# Swapping residues in a nanobody against an SDR family oxidoreductase

The target, an SDR family oxidoreductase from Actinomycetes (possibly a single domain of it): MKIDLSGRTALVTGSTSGIGEATAQALAGAGAEVVINGREPGSVAETTKRLGVGGITADVGTAEGAAALVEQLPDADILVNNVGMFVTRPVFEITDEEWLRIYEVNVLSGVRLARHYTPRMAGRG

The starting binder, a nanobody (VHH): QVQLVESGGGLVQAGGSLRLSCAASRSIITFFDWGWYRQAPGKQRELVADISDSGSTNYADSVKGRFTIARDNAKNTAYLQMNSLKPEDTAVYYCNATSNSRGELILWGQGTQVTVSS

A model of the two together, with the target as the first chain:
Amino acid sequence: MKIDLSGRTALVTGSTSGIGEATAQALAGAGAEVVINGREPGSVAETTKRLGVGGITADVGTAEGAAALVEQLPDADILVNNVGMFVTRPVFEITDEEWLRIYEVNVLSGVRLARHYTPRMAGRG
Amino acid sequence: QVQLVESGGGLVQAGGSLRLSCAASRSIITFFDWGWYRQAPGKQRELVADISDSGSTNYADSVKGRFTIARDNAKNTAYLQMNSLKPEDTAVYYCNATSNSRGELILWGQGTQVTVSS
Repeated sequence: MKIDLSGRTALVTGSTSGIGEATAQALAGAGAEVVINGREPGSVAETTKRLGVGGITADVGTAEGAAALVEQLPDADILVNNVGMFVTRPVFEITDEEWLRIYEVNVLSGVRLARHYTPRMAGRG
Repeated sequence: QVQLVESGGGLVQAGGSLRLSCAASRSIITFFDWGWYRQAPGKQRELVADISDSGSTNYADSVKGRFTIARDNAKNTAYLQMNSLKPEDTAVYYCNATSNSRGELILWGQGTQVTVSS
């Protein structure tokens, strides 16, 4: 099957390595204008150069980082939420504050971005 | 929806000149650094020249004295003047720009072909 995404803009969060980078590469190979994302400026710069795509340095696991990202990229046709974190300690040793951080990174990062992009996608059909 | 658009590429005889332009589509973004890179078939992209917001420039050794990078902040545009072109300069030329604003944005253009015939 050949997929042609020419003219589409795709944002892939947490995409300077691993599954996120592979996803970004596949979308770019299908013709999409891809924007990658990561928290570390050096990793973002290296990945944009390797893939020939744009990139935004932002910690989308925070409200501030998500806001900064959407300011730089107001519209996208494809959103891939790939950011997450793990805590490997026993559950009864994880503080309430740590649980709230896990929730913010794993859940709210995607929610914040989807709230911004999804209505704009729907309005364009 | 910021895009970098290169122009000015083409076919030129050795010894000739070309001027490449790279314009950003959104005027409200201030770019900190502009750069020109090139990629010949089978090779990695290599830096040709860059220019900072202070006007400080760097050039690859292979192009020093022949190429000049410039920027026009009012037009949100970067230029590469290429003089005394050699067949070895044949490549796809890409512009790159980096925003120093919140959420540091890095963009690459789609590239423009420069072909220098002997």

The site combined strand and helix. The target's strands supplied Thr9, Glu33, Val35 and the run from Gly54 to Ala58. Its helices supplied Ala45, Thr48 and Lys49, along with Ala67 to Leu69, Glu71 and Gln72, and its loops added Gly52, Val53 and Leu73.

All structures and binding outcomes here were computed rather than measured. Residues are numbered sequentially along each chain, without an antibody numbering scheme. Each round was compared with the parent, meaning the best design so far. The first parent was the starting nanobody, which could not be placed reliably on the target.

## Round 1: Position 105

Swapping leucine 105 to isoleucine, in the binder's third binding loop (CDR3), made predicted affinity fall. The side chain stayed hydrophobic while its branch moved closer to the backbone. Neither version had a dependable placement, so no contact explained the loss.

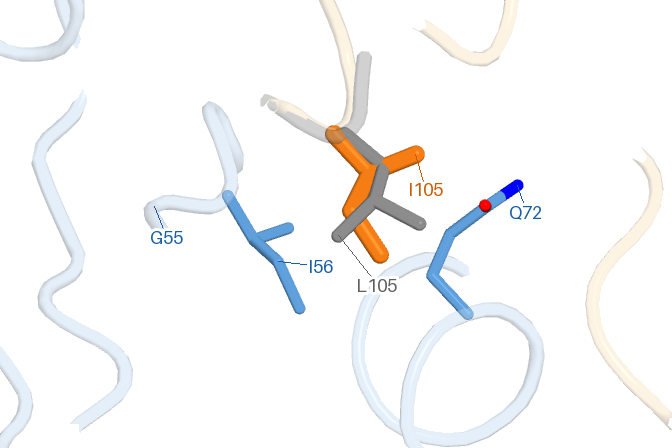
Leucine 105 to isoleucine, with the old side chain in gray, the new one in orange and the target's Gly55, Ile56 and Gln72 in blue. Throughout, dashed lines are the polar contacts of just the one model drawn; the discussion ignores those that don't recur across predictions.

## Round 2: Position 102

With arginine 102 to tyrosine, also in CDR3, predicted affinity fell. An aromatic ring replaced a flexible positive charge, but the binding geometry remained uncertain, and the swap was dropped.

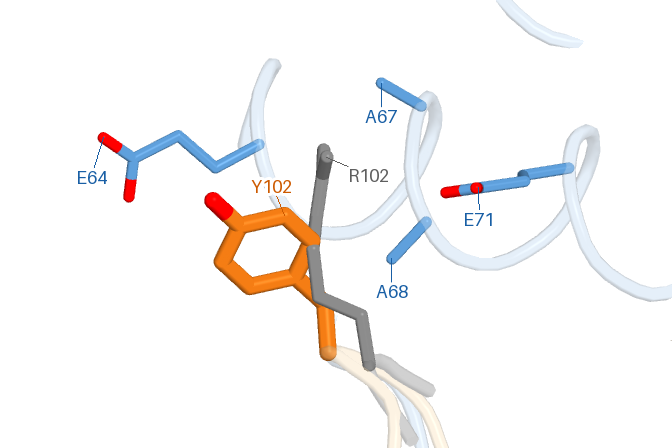
Arginine 102 to tyrosine, with the target's Glu64, Ala67, Ala68 and Glu71.

## Round 3: Position 106

The CDR3 swap of isoleucine 106 to glutamine brought a fall in predicted affinity. It made a hydrophobic position polar, though there were no trustworthy contacts before or after to show whether that was the cause. Ile106 stayed.

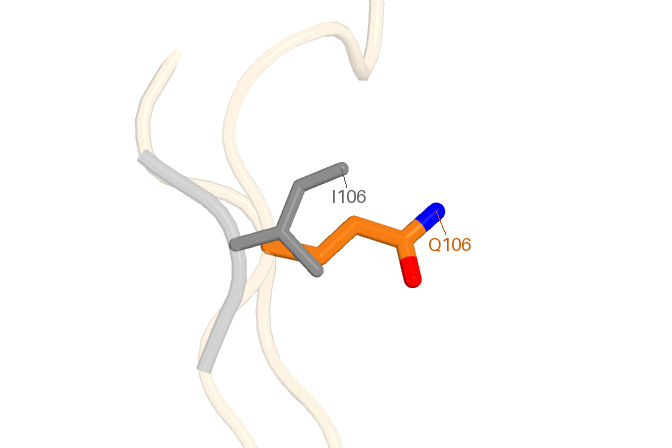
Isoleucine 106 to glutamine, with the old binder laid onto the new pose and no target residue near enough to draw.

## Round 4: Positions 26, 102 and 103

This round combined arginine 26 to histidine in CDR1 with arginine 102 to lysine and glycine 103 to lysine in CDR3. Predicted affinity fell. The binder still lacked a clear seat on the target, so the loss could not be traced to any swap, and the starting design remained the parent.

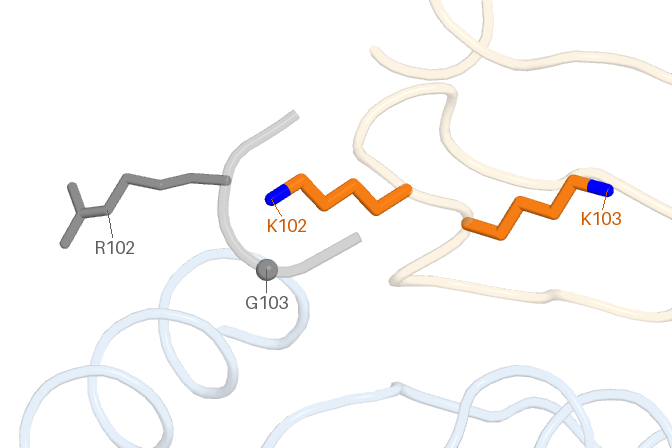
Arginine 102 to lysine and glycine 103 to lysine, with the old binder laid onto the new pose and no target residue within drawing range.

## Round 5: Position 99

After the swap of serine 99 to arginine in CDR3, predicted affinity rose. The binder now had a well-defined position, in which Arg99 hydrogen-bonded to the target's Gln72. Arginine's long side chain, tipped with hydrogen-bond donors, probably reached a partner that serine could not.

Other CDR3 contacts also became readable. The backbones of Glu104 and Ile106 bonded to those of the target's Thr57 and Gly55, much as neighboring strands pair in a sheet, and Leu105 rested against the target's Ile56. This design became the parent.

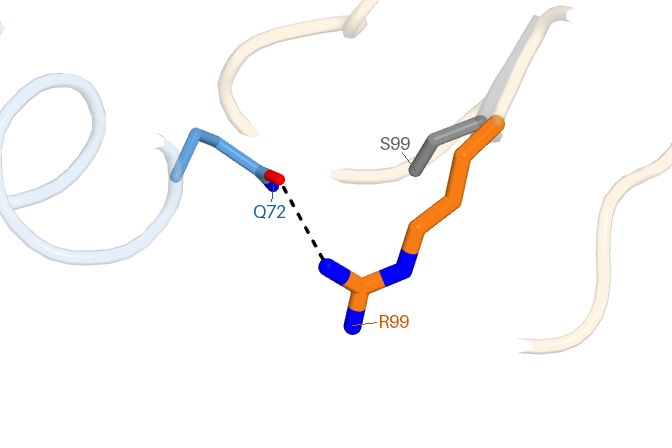
Serine 99 to arginine, with the target's Gln72.

## Round 6: Positions 30 and 105

Threonine 30 to arginine in CDR1 came with leucine 105 to methionine in CDR3, and predicted affinity fell sharply. Thr30 had made no lasting contact, whereas Leu105 had leaned on the target's Ile56. The variant could not be placed reliably and was discarded, with each swap's share unresolved by this round.

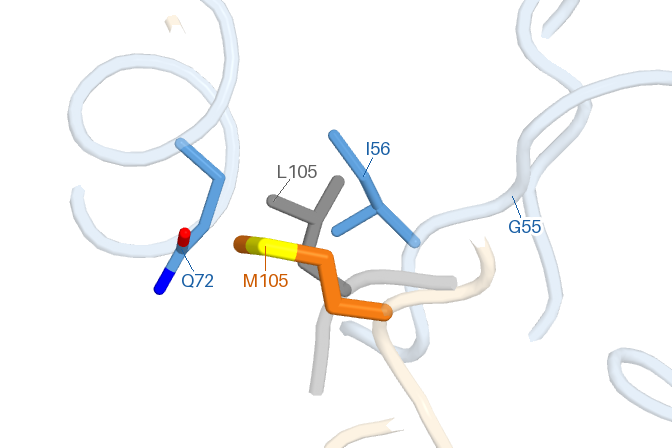
Leucine 105 to methionine, with the variant laid onto the parent's pose beside the target's Gly55, Ile56 and Gln72.

## Round 7: Positions 102, 104 and 106

Changing arginine 102 to tryptophan, glutamate 104 to asparagine and isoleucine 106 to aspartate produced a large fall in predicted affinity. In the parent, Arg102 had grazed the target's Ala68 and Gln72, while Glu104 and Ile106 had paired with the target's strand. Ile106 had also lain against the target's Ala45 and Thr48.

The variant lost this defined arrangement and was dropped. A charged aspartate may have been a poor substitute for isoleucine's nonpolar packing, but the other swaps could also have contributed.

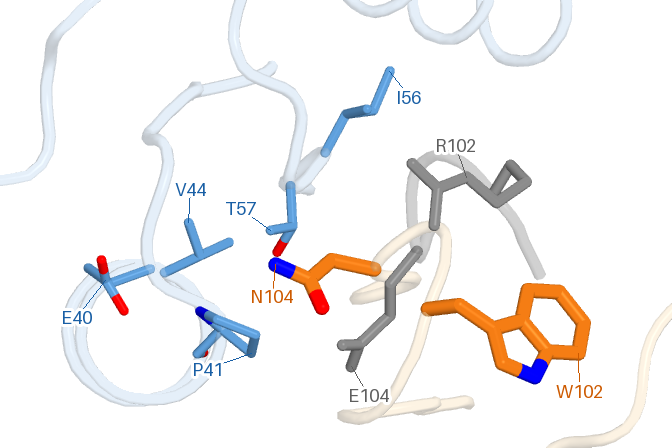
Arginine 102 to tryptophan and glutamate 104 to asparagine, overlaid on the parent's pose with the target's Glu40, Pro41, Val44, Ile56 and Thr57.

## Round 8: Position 105

Tried alone, leucine 105 to methionine made predicted affinity fall. Leucine's contact with the target's Ile56 gave way to an uncertain placement, perhaps because this version of the loop could not hold the more flexible methionine still. The fall was smaller than in round 6, suggesting that Arg30 had added a cost there. The parent was kept.

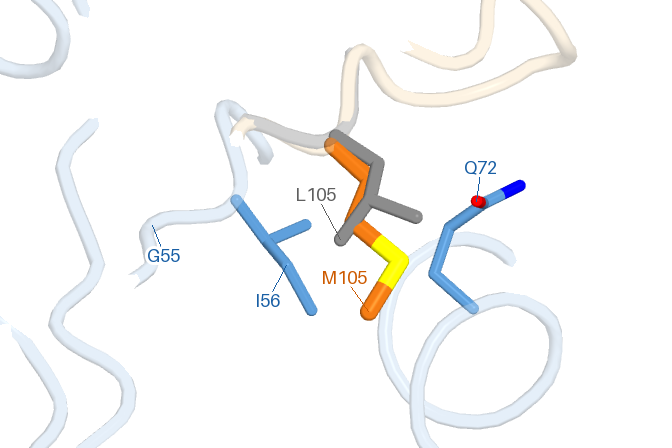
Leucine 105 to methionine, with the target's Gly55, Ile56 and Gln72.

## Round 9: Positions 102, 104 and 107

The swaps were arginine 102 to leucine, glutamate 104 to methionine and leucine 107 to isoleucine, all in CDR3. Predicted affinity fell steeply. Arg102 had touched the target's Ala68 and Gln72 lightly, Leu107 had brushed its Gly54, and Glu104 had bonded to its Thr57 through the backbone. Such modest side-chain roles did not explain why the binding geometry became uncertain. None of the swaps was kept.

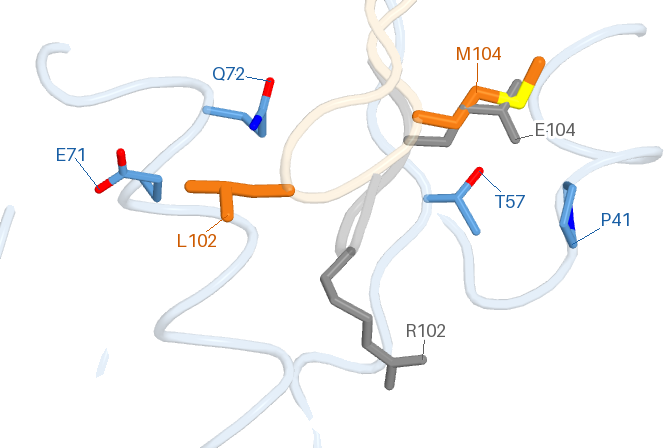
Glutamate 104 to methionine and arginine 102 to leucine, with the target's Pro41, Thr57, Glu71 and Gln72.

## Round 10: Positions 103 and 106

When glycine 103 to arginine was paired with isoleucine 106 to proline, predicted affinity fell far below the parent's. Gly103's backbone had bonded to the target's Gln72, and Ile106's to the target's Gly55. Proline has no backbone amide hydrogen to donate, so it may have disrupted the strand pairing, while arginine may have crowded position 103. The variant had no dependable placement and was set aside.

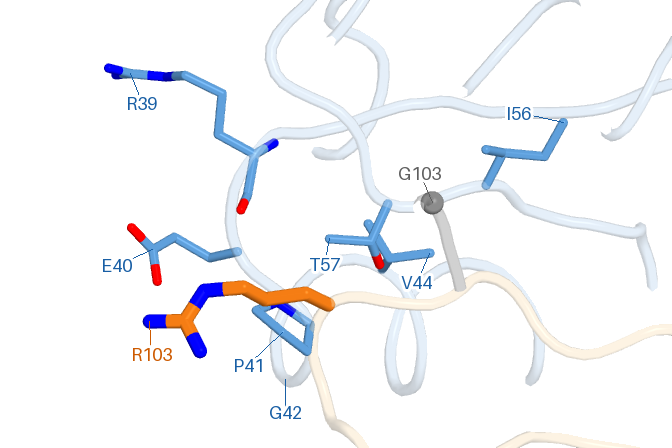
Glycine 103 to arginine, overlaid on the parent's pose with target residues including Glu40, Pro41, Val44, Ile56 and Thr57.

## Round 11: Position 103

Glycine 103 to tryptophan, by itself, caused a large fall in predicted affinity. The arrangement that had let Gly103's backbone bond to the target's Gln72 was no longer clearly predicted. The loop probably lacked room for a bulky ring so close to the target's helix, and Gly103 stayed.

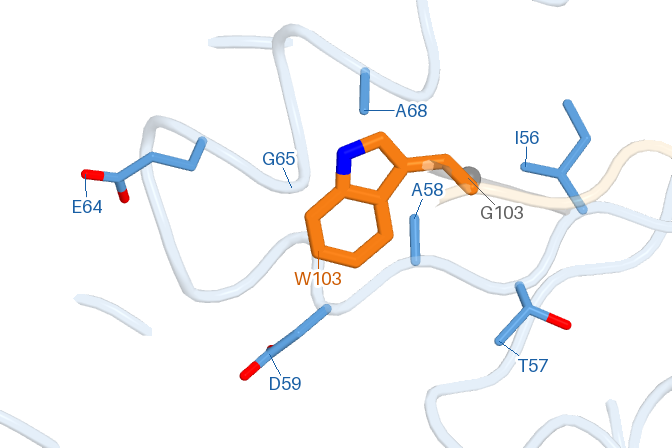
Glycine 103 to tryptophan, with target residues including Ile56, Thr57, Ala58, Glu64 and Ala68.

## Round 12: Positions 99, 104 and 105

Arginine 99 to leucine, glutamate 104 to phenylalanine and leucine 105 to serine went in together, and predicted affinity fell heavily. Leucine's side chain could not replace Arg99's hydrogen bond to the target's Gln72, and serine offered little to pack against the target's Ile56. Either loss might have unseated the binder, as might a ring at 104, whose backbone had paired with the target's Thr57. The variant, lacking a reliable placement, was dropped.

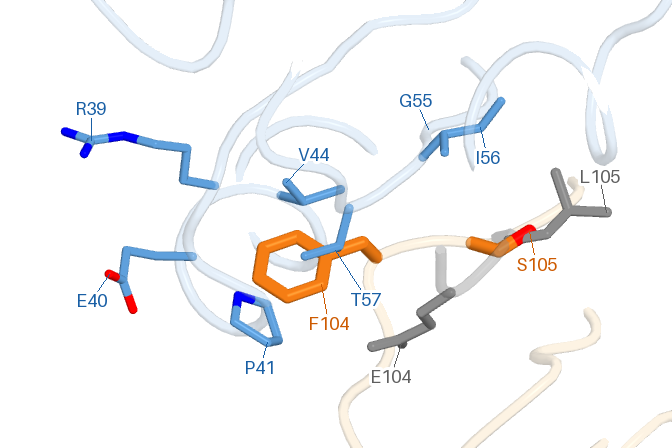
Glutamate 104 to phenylalanine and leucine 105 to serine, overlaid on the parent's pose with target residues including Pro41, Val44, Gly55, Ile56 and Thr57.

## Round 13: Positions 31, 103 and 105

This round combined phenylalanine 31 to isoleucine in CDR1 with glycine 103 to alanine and leucine 105 to methionine in CDR3. Predicted affinity rose sharply. Ala103 kept the backbone bond to the target's Gln72 and added packing against its Ala68. Where Leu105 had met only the target's Ile56, Met105 also reached Val35 and Gln72. Position 31 made no steady contact in either form.

Elsewhere, Arg99 gained hydrogen bonds with the target's Gln72 involving each residue's backbone, and Ser101 bonded to the target's Glu71. Methionine alone had lowered predicted affinity in round 8, so its value probably depended on its companions. Alanine's small methyl group may have steadied the loop and let methionine extend, but that swap was never tested alone. All three were carried forward.

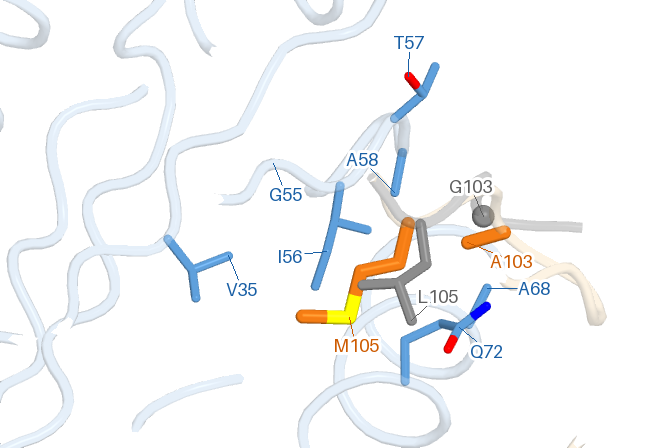
Glycine 103 to alanine and leucine 105 to methionine, with target residues including Val35, Ile56, Ala68 and Gln72.

## Round 14: Position 54

Swapping the binder's serine 54 to glycine, in CDR2, left predicted affinity about level. Neither residue engaged the target consistently, which fitted the lack of effect. The parent kept its serine.

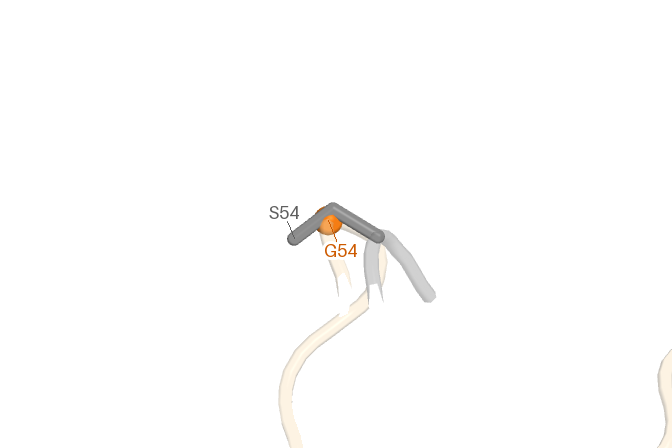
The binder's serine 54 to glycine, with no target residue near enough to draw.

## Round 15: Positions 30 and 101

With threonine 30 to arginine in CDR1 and serine 101 to glycine in CDR3, predicted affinity rose. Position 101 gave up its hydrogen bond to the target's Glu71 and now only skimmed Glu71 and Gln72. In exchange, the binder's Ile29 settled against both, and Arg102's backbone bonded to Glu71.

Removing the serine side chain may have let these neighbors approach the helix. Position 30 had no steady contact before or after, though an indirect contribution could not be excluded. Both swaps entered the parent.

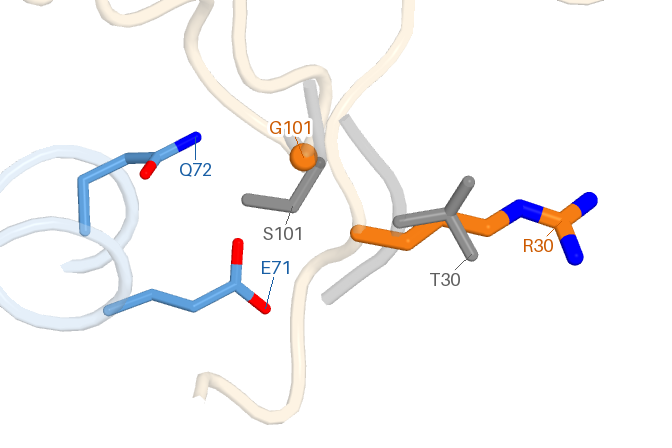
Serine 101 to glycine and threonine 30 to arginine, with the target's Glu71 and Gln72.

## Round 16: Position 101

Following glycine 101 to asparagine, predicted affinity fell. Asn101 turned glycine's light touch into a hydrogen bond to the target's Glu71. However, Ile29 lost its packing against the target's Glu71 and Gln72, and Arg102 lost its contact with the target's Ala67.

Serine and asparagine had thus both made the bond while Ile29's packing was absent, suggesting that a side chain here cost more than it earned. Gly101 stayed.

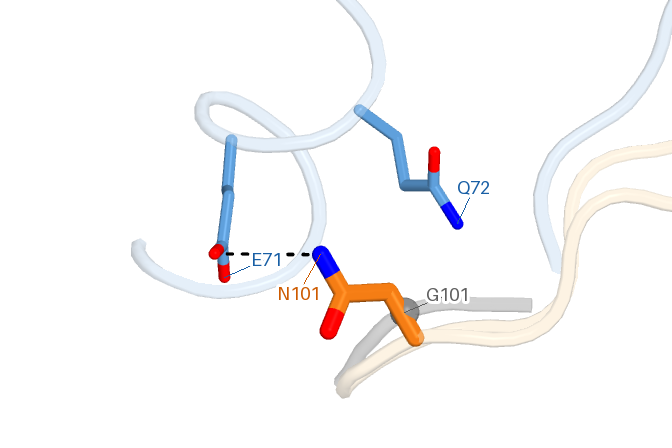
Glycine 101 to asparagine, with the target's Glu71 and Gln72.

## The resulting design

The best design came from round 15, with predicted affinity far above the start's. Its new residues were Arg30, Ile31, Arg99, Gly101, Ala103 and Met105.

Its sequence: QVQLVESGGGLVQAGGSLRLSCAASRSIIRIFDWGWYRQAPGKQRELVADISDSGSTNYADSVKGRFTIARDNAKNTAYLQMNSLKPEDTAVYYCNATRNGRAEMILWGQGTQVTVSS

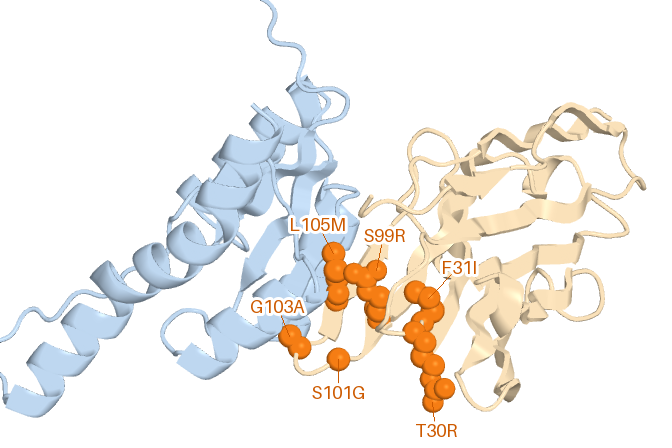
The whole final complex, with the target in pale blue, the binder in pale orange and side chains that differ from the start as orange spheres.

## What this target wants from a binder

The predictions favored a CDR3 that engaged strand and helix together. The backbones of Glu104 and Ile106 paired with the target's Thr57 and Gly55. Hydrophobic side chains supported that pairing, with Ile106 against the target's Ala45 and Thr48, and Met105 against its Val35, Ile56 and Gln72. Methionine was favored only alongside Ala103 and Ile31.

Facing the target's helix from Ala67 to Gln72, the preferred pattern was a long hydrogen-bond donor at binder position 99, glycine at 101 and a small side chain at 103, with Ile29 and Arg102 packing nearby. Framework residues, never varied, completed the confidently modelled interface: Val2 met the target's Thr9, Glu33 and Val35, Arg45 met its Lys49, and Trp108 met its Thr48 and Lys49.

The predictions argued against bulk at 103 and against polar residues or proline at 106, although much of that evidence came from combined swaps. They also disfavored a polar side chain at 101, where a direct hydrogen bond appeared to come at the expense of the packing around it.